Engineer: The target is a putative lipoprotein from Pseudomonas: MHVNGNKPAWNVNVSGKGMVLEREGLAPLALPYVEEKLPDGSFSVSSEANNQRIEIWVAPQRCVDSVNGSVQHLTAELRINGQAQRGCGYYGGSRDE

The starting antibody Fv, with its heavy chain (HC) and light chain (LC) each numbered sequentially, is: VH: EVQLQQSGPVLVKPGASVKISCKASGYTFTGRSMHWVRQSNGKSLEWIGRIGPADGSTSYKHNFKDKASLTVDKSSSTAYMELHSLTSEDSAVYYCARNNLWYWGQGTTLTVSS VL: QAVVTQESALTTSPGETVTLTCRSSTGAITEYNSVNWVQEKPDHLFTGLIAGTKWRGPGVPARFSGSLIGDKAALTITGAQTEDEAIYFCALDPNNRIVFGGGTKLTVL

Structure prediction before any mutation:
Amino acid sequence: MHVNGNKPAWNVNVSGKGMVLEREGLAPLALPYVEEKLPDGSFSVSSEANNQRIEIWVAPQRCVDSVNGSVQHLTAELRINGQAQRGCGYYGGSRDE
Amino acid sequence: EVQLQQSGPVLVKPGASVKISCKASGYTFTGRSMHWVRQSNGKSLEWIGRIGPADGSTSYKHNFKDKASLTVDKSSSTAYMELHSLTSEDSAVYYCARNNLWYWGQGTTLTVSS
Amino acid sequence: QAVVTQESALTTSPGETVTLTCRSSTGAITEYNSVNWVQEKPDHLFTGLIAGTKWRGPGVPARFSGSLIGDKAALTITGAQTEDEAIYFCALDPNNRIVFGGGTKLTVL
């Protein structure tokens, strides 16, 4: 799964090996995570590192990327210590061009 | 199924310390913060602090900095709260609650009585 | 120091829609904040209903929804049931610290 947002720029890749968070101007974080399945096909992925709580909230809803205008199939929120940032996401594929 | 099982009720005299346990199961213990909350007079909730079980990092509400000490034992998936220098004002029900607050322990009643 | 304010009590009837609100003394609650809603039933039974302002927890019935209304967070129960009689707390989570509201006693008659 890949999710990303803008202003500020962030992206997260979630796989069986872990969660990788990238933010503008900061070193990448590679983290283990706990997933929780939520109603209506939604889910959350969370981890804690360096006294920060990092959460990704995902719903299977259409989302338009605010920078490139592409239509993606997931809405996402990145929450760091309770502070929310919006984004879009997709499962696999398109990052492998 | 996520479960949080707390230690039983405690009756102590003023000036004592107590240690309350919260044993977690049904999830990766190191993946989620544990919060501690008290309920006084059967009504108001007050956040005491949190612990990140992976690195043991803590945060406390200001008035609990010298009252409470949070620790974990990763090998037993157990969080602990030690309360110091108890007074009758510390009599309450104490809860552990896992982030994102969906799962709570059953509570531990603390009675501080002369 | 933030003070989180809720209605002290509300009364509704089975099948009606009721909305509980949560206000912060430090300013408007916005989409960039995180609000949790927690239910207390008799015998100190606490369960979380909503996290991240709008996200329903595992196994939480669809009649519970979280939202923003103006400058407040809201918990809406669409089609209240008698088992929904409980105390409901909102909790603000600014910067990994939690501030609870005073709780709303919901009566379903």

Analyst: All structures and binding changes here are computed predictions, unconfirmed by measurement.

Engineer: True or false: HC S59V would boost affinity for the target.

Analyst: False; predicted affinity stays about level. Serine and valine at this CDR-H2 position both just graze target N51, so there seems little to gain or lose. The starting design remains the parent sequence.

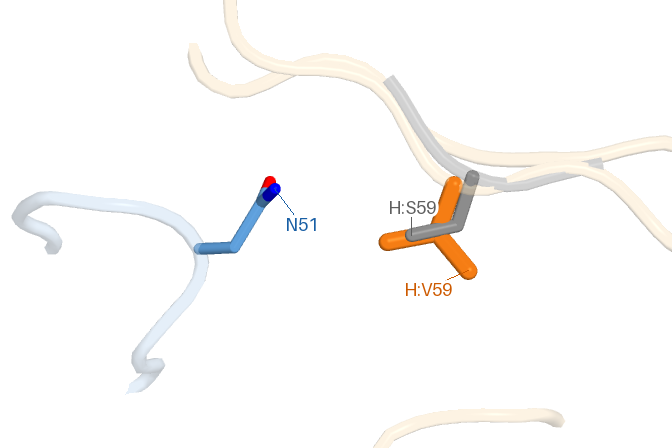
HC S59V beside target N51, with the old side chain gray, the new one orange and target residues blue. Throughout, dashed lines are the polar contacts of just the one model drawn; the description keeps to bonds found in a majority of the models.

Engineer: How does LC W55Y + LC D93E alter recognition of the target?

Analyst: Predicted recognition worsens sharply, so both swaps are dropped. In CDR-L2, the tryptophan lies against target S42, W57, V58, A59 and E77. The smaller tyrosine keeps target W57 and E77 and reaches L38, but loses the rest. At LC 93 in CDR-L3, either acid forms a salt bridge with target R53. Lost packing is a plausible cause, though this variant cannot separate the swaps.

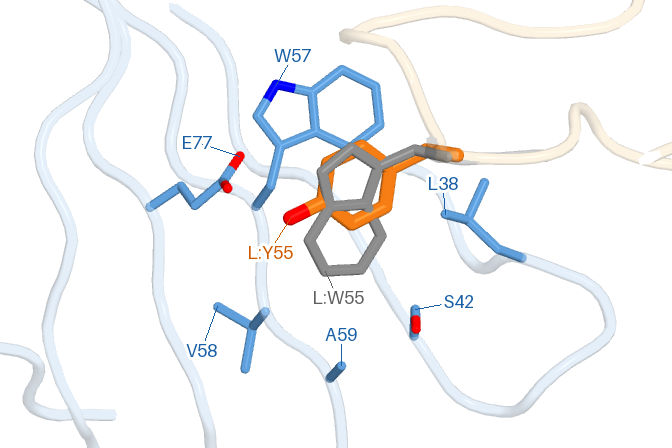
LC W55Y with target L38, S42, W57, V58, A59 and E77.

Engineer: Is the LC R56A variant a stronger binder than the parent sequence, or a weaker one?

Analyst: A weaker one, as modelled. Alanine at this CDR-L2 position still touches target P39 but cannot replace arginine's salt bridge to target D40. The nearby bridge from LC K54 to target E77 also goes. The charge pairing with D40 probably matters, and arginine stays.

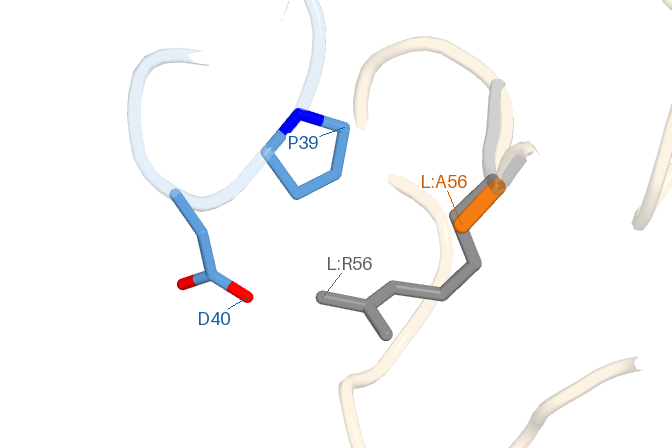
LC R56A beside target P39 and D40.

Engineer: Is HC N100H something I'd regret ordering, binding-wise?

Analyst: No, it improves predicted binding. The CDR-H3 asparagine hydrogen-bonds to target E55 and rests against target W57. Histidine does both and also packs against E55, suggesting that its ring fills the space better while remaining a polar partner. Next door, HC N99 gains a hydrogen bond to target R53. This variant becomes the parent sequence.

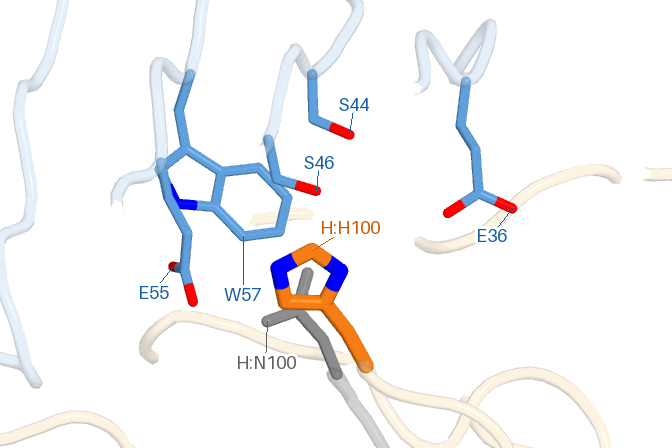
HC N100H among target E36, S44, S46, E55 and W57.

Engineer: True or false: HC R32Y + HC S57K + HC N99D would raise affinity.

Analyst: False; computed affinity is about the same. In CDR-H1, tyrosine keeps contact with target V34 but gives up arginine's salt bridge to E36 and hydrogen bonds to V34 and S46. In CDR-H2, lysine loses serine's hydrogen bond to target N51. In CDR-H3, aspartate pairs with target R53 but sits near the acidic E48 and E55. Gains and losses may be cancelling, and the parent sequence stands.

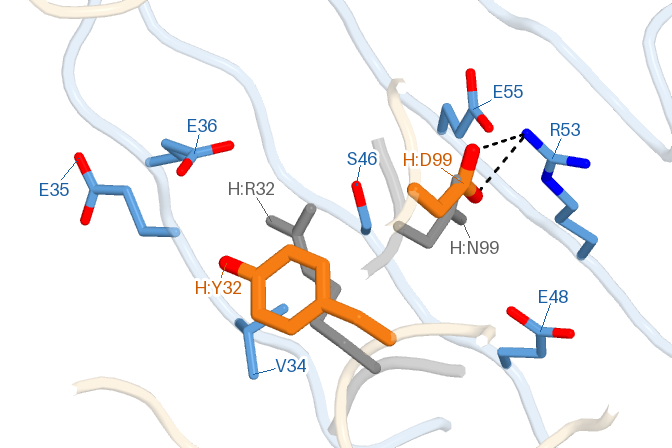
HC R32Y + HC N99D with target V34, E36, S46, E48, R53 and E55.

Engineer: How does HC N99D alone alter recognition?

Analyst: Recognition is predicted to worsen. Neutral asparagine hydrogen-bonds to both target E48 and R53. Aspartate makes a salt bridge with R53, but loses the E48 bond and puts negative charge beside target E55. In such an acidic neighbourhood, those costs likely outweigh the bridge. Asparagine stays.

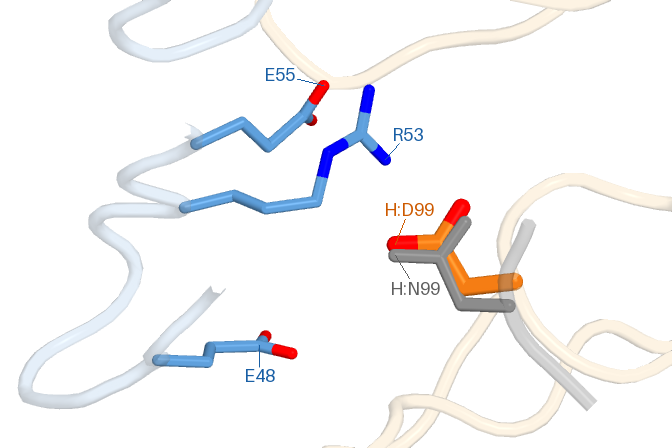
HC N99D with target E48, R53 and E55.

Engineer: Which better describes HC R32I + LC R56Y: stronger than the parent sequence, or weaker?

Analyst: Weaker, by prediction, so neither is kept. Isoleucine touches target V34 and S46, and tyrosine touches target P39, but the arginines' salt bridges to target E36 and D40 are gone. Losing the D40 bridge echoes LC R56A, although either swap could contribute here.

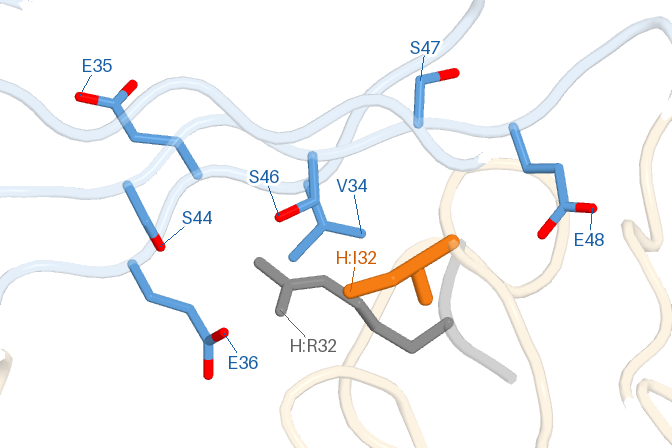
HC R32I near target V34, E36, S46 and E48.

Engineer: Would I regret ordering LC R56W + LC N95T?

Analyst: Probably; modelled binding gets far worse. Tryptophan finds no lasting hold on the target, where arginine engages P39 and D40. At LC 95 in CDR-L3, both side chains only brush target N81. That makes LC R56W the likelier culprit without isolating it. The parent sequence is unchanged.

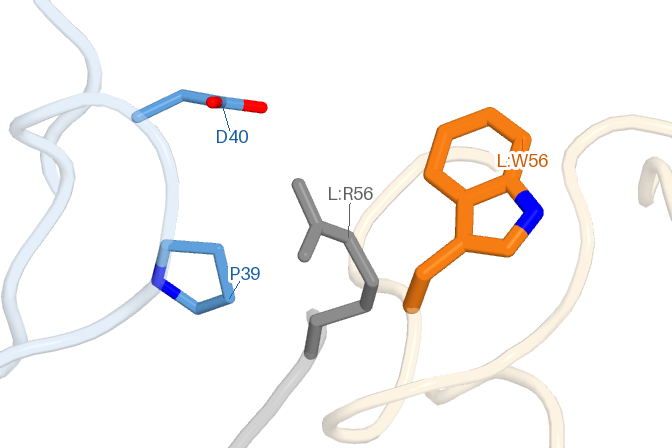
LC R56W with target P39 and D40.

Engineer: True or false: LC W55Y by itself would boost affinity.

Analyst: False; predicted affinity falls steeply. In the parent sequence, tryptophan spans target L38, S42, W57, V58 and A59, while tyrosine covers only L38 and W57. A single ring seems too small for this largely hydrophobic patch, so tryptophan stays.

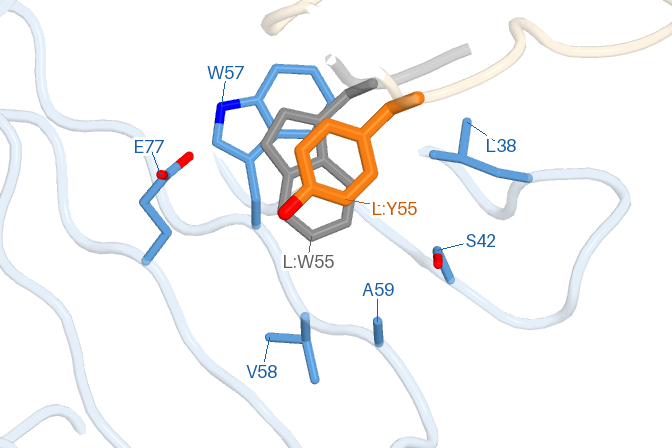
LC W55Y against target L38, S42, W57, V58 and A59.

Engineer: What does HC R32Y + HC S57K do to recognition?

Analyst: Computed recognition improves, and this becomes the parent sequence. Tyrosine again keeps only the contact with target V34. Lysine now trades serine's bond to target N51 for packing and a hydrogen bond at N50, while HC R50 and the HC T58 backbone gain bonds to N51. A better grip on that target loop may explain the gain, though the credit belongs to the pair. Its earlier level result apparently reflects HC N99D masking the benefit.

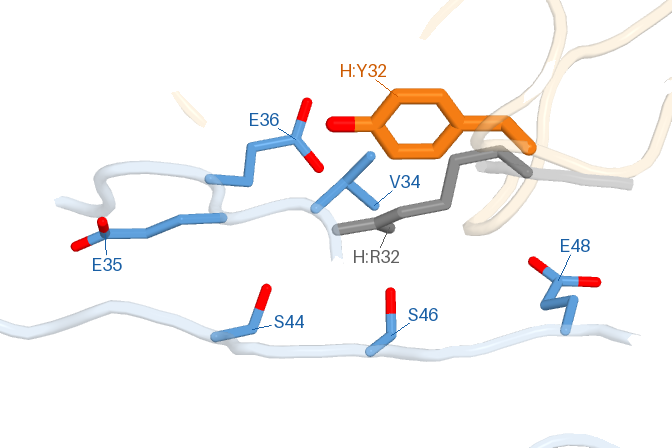
HC R32Y near target V34, E36 and S46.

Engineer: Is HC Y32W + LC Y32N + LC D93Q a stronger binder than the parent sequence, or a weaker one?

Analyst: A stronger binder, as predicted. The larger tryptophan covers target E36 as well as V34. In CDR-L1, asparagine exchanges tyrosine's contact with target Q83 for a hydrogen bond to the A84 backbone. Glutamine holds target R53 by a hydrogen bond in place of a salt bridge, and HC R50 gains a bridge to target E48. No swap can be credited alone, and all three enter the parent sequence.

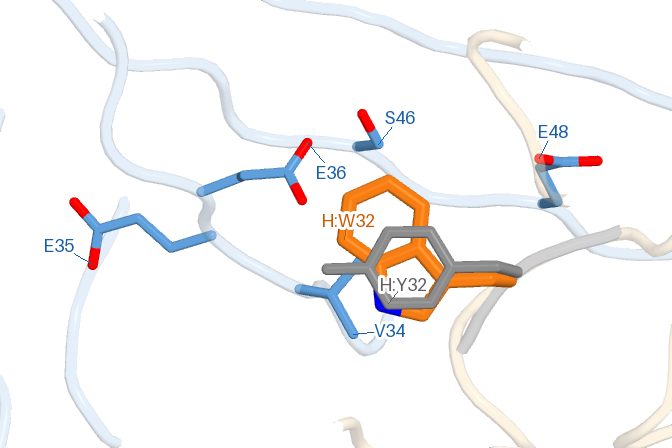
HC Y32W near target V34, E36, S46 and E48.

Engineer: Is LC S34T an order I'd regret?

Analyst: Probably; binding is expected to get worse. The CDR-L1 serine rests against target R79, whereas threonine hydrogen-bonds to R79 and the target G82 backbone. However, LC N32 loses its bond to target A84, and HC K57 lets go of target N50. The branched side chain may shift the fit, buying local bonds at a cost elsewhere. Serine stays.

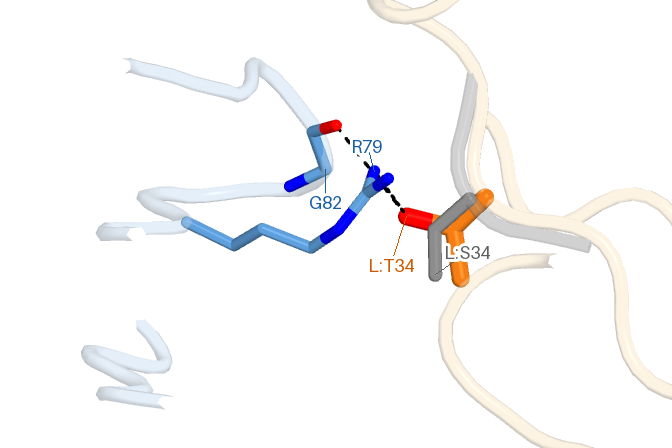
LC S34T beside target R79 and G82.

Engineer: True or false: HC W32Y + LC Q93D + LC P94W would increase affinity.

Analyst: False; modelled affinity goes down. Returning to tyrosine loses the packing against target E36, while aspartate restores the salt bridge to target R53. Neither proline nor tryptophan at LC 94 in CDR-L3 makes a stable target contact, and HC K57 loses target N50. The reversions or a change in loop shape could be responsible. None of the swaps carries forward.

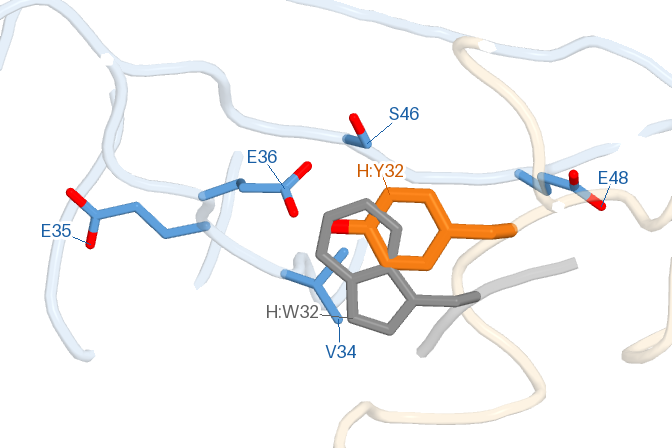
HC W32Y with target V34, E36 and S46.

Engineer: How does HC G31T + HC H100R + LC S34W alter recognition?

Analyst: It worsens greatly in the prediction. Threonine in CDR-H1 sits closer against target V34 than glycine does, and tryptophan adds target W57 to serine's R79 contact. Arginine forms salt bridges with target E36 and E55, but loses histidine's bond to S46 and approaches the positive R53. CDR-H2 also sheds contacts with target N50 and N51. Repulsion or crowding could be at work, and the parent sequence stands.

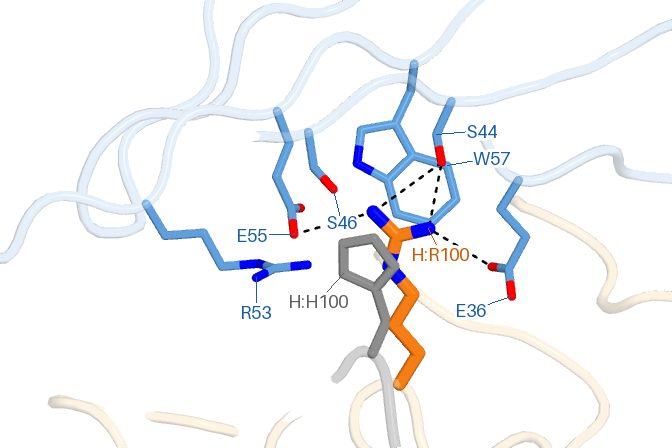
HC H100R among target E36, S44, S46, R53, E55 and W57.

Engineer: Which describes HC G31E + HC S33N + HC H100Y: a stronger binder or a weaker one?

Analyst: A far weaker one, by prediction, so it is set aside. In the parent sequence, HC G31 skims target V34, HC S33 bonds to target E48, and HC H100 engages target S46, E55 and W57. The variant cannot be placed reliably on the target, so there are no new contacts to explain the drop.

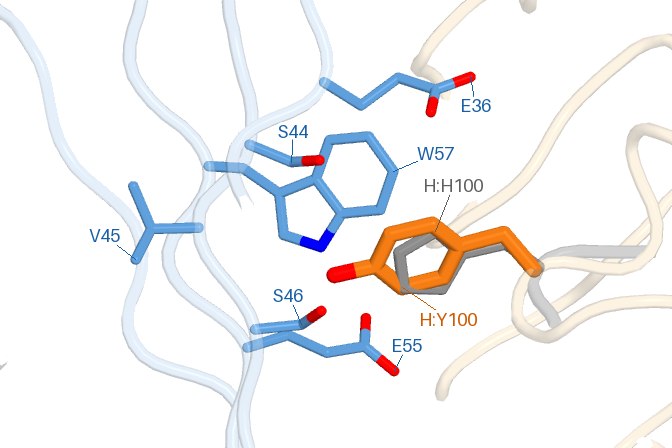
HC H100Y with target E36, S46, E55 and W57.

Engineer: Would I regret HC A54S, binding-wise?

Analyst: Not really; predicted binding is essentially unchanged. Neither side chain at this CDR-H2 position consistently reaches the target, so the added hydroxyl presumably has no partner there. The parent sequence keeps alanine.

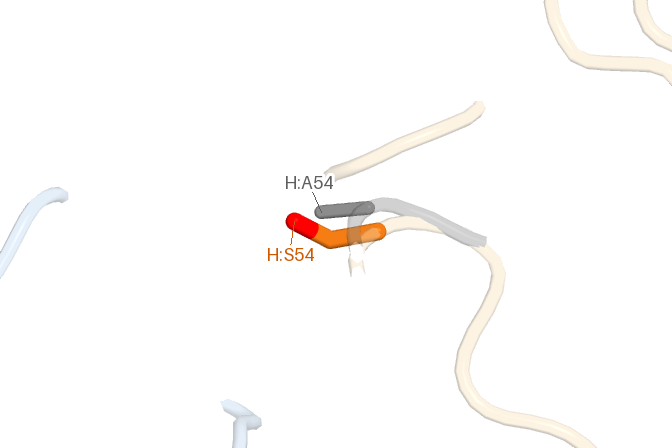
HC A54S, with no target residue close enough to be drawn.

Engineer: True or false: HC G31A + HC W32R + LC W55Y would boost affinity.

Analyst: False; computed affinity drops a long way. Alanine gains a backbone hydrogen bond with target E48, and arginine replaces tryptophan's packing against target E36 with a salt bridge, adding a bond to S46. But tyrosine at LC 55 keeps only target W57, losing S42, V58, A59 and the bond to E77. That swap is very costly alone, so it probably accounts for much of this. The variant is dropped.

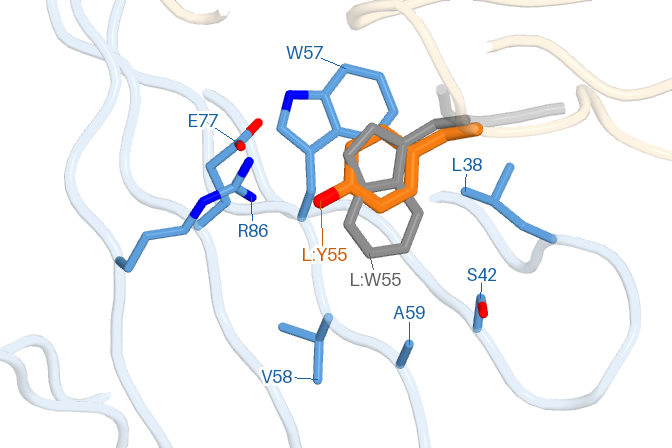
LC W55Y with target S42, W57, V58, A59 and E77.

Engineer: Which design comes out best overall?

Analyst: The one carrying HC R32W + HC S57K + HC N100H + LC Y32N + LC D93Q. It is predicted to bind far better than the start, with a confidently modelled interface: VH: EVQLQQSGPVLVKPGASVKISCKASGYTFTGWSMHWVRQSNGKSLEWIGRIGPADGKTSYKHNFKDKASLTVDKSSSTAYMELHSLTSEDSAVYYCARNHLWYWGQGTTLTVSS VL: QAVVTQESALTTSPGETVTLTCRSSTGAITENNSVNWVQEKPDHLFTGLIAGTKWRGPGVPARFSGSLIGDKAALTITGAQTEDEAIYFCALQPNNRIVFGGGTKLTVL

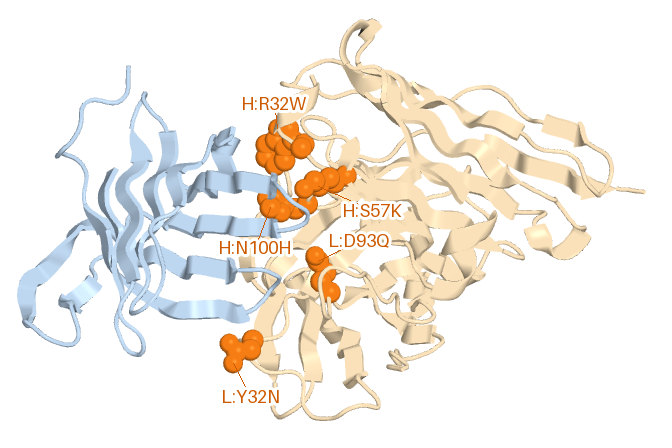
The final complex, with the target pale blue, the binder pale orange and side chains that differ from the start as orange spheres.

Engineer: What does this target want from a binder?

Analyst: The predictions most clearly favor tryptophan at LC 55 to cover the patch around target W57, arginine at LC 56 to pair with target D40, histidine at HC 100 to bond and pack with target E55, and neutral asparagine at HC 99 beside target E48.

With support only from combined swaps, they also favor tryptophan at HC 32 over target V34 and E36, lysine at HC 57 against target N50, and amides at LC 32 and LC 93 to bond with target A84 and R53. Unchanged HC R50 and HC R98 supply salt bridges to target E48 and E36.

They argue against shrinking the ring at LC 55, removing the charge at LC 56, putting an acid at HC 99 or enlarging the serine at LC 34. A new polar contact is a poor trade when it brings like charges together or disturbs the fit elsewhere.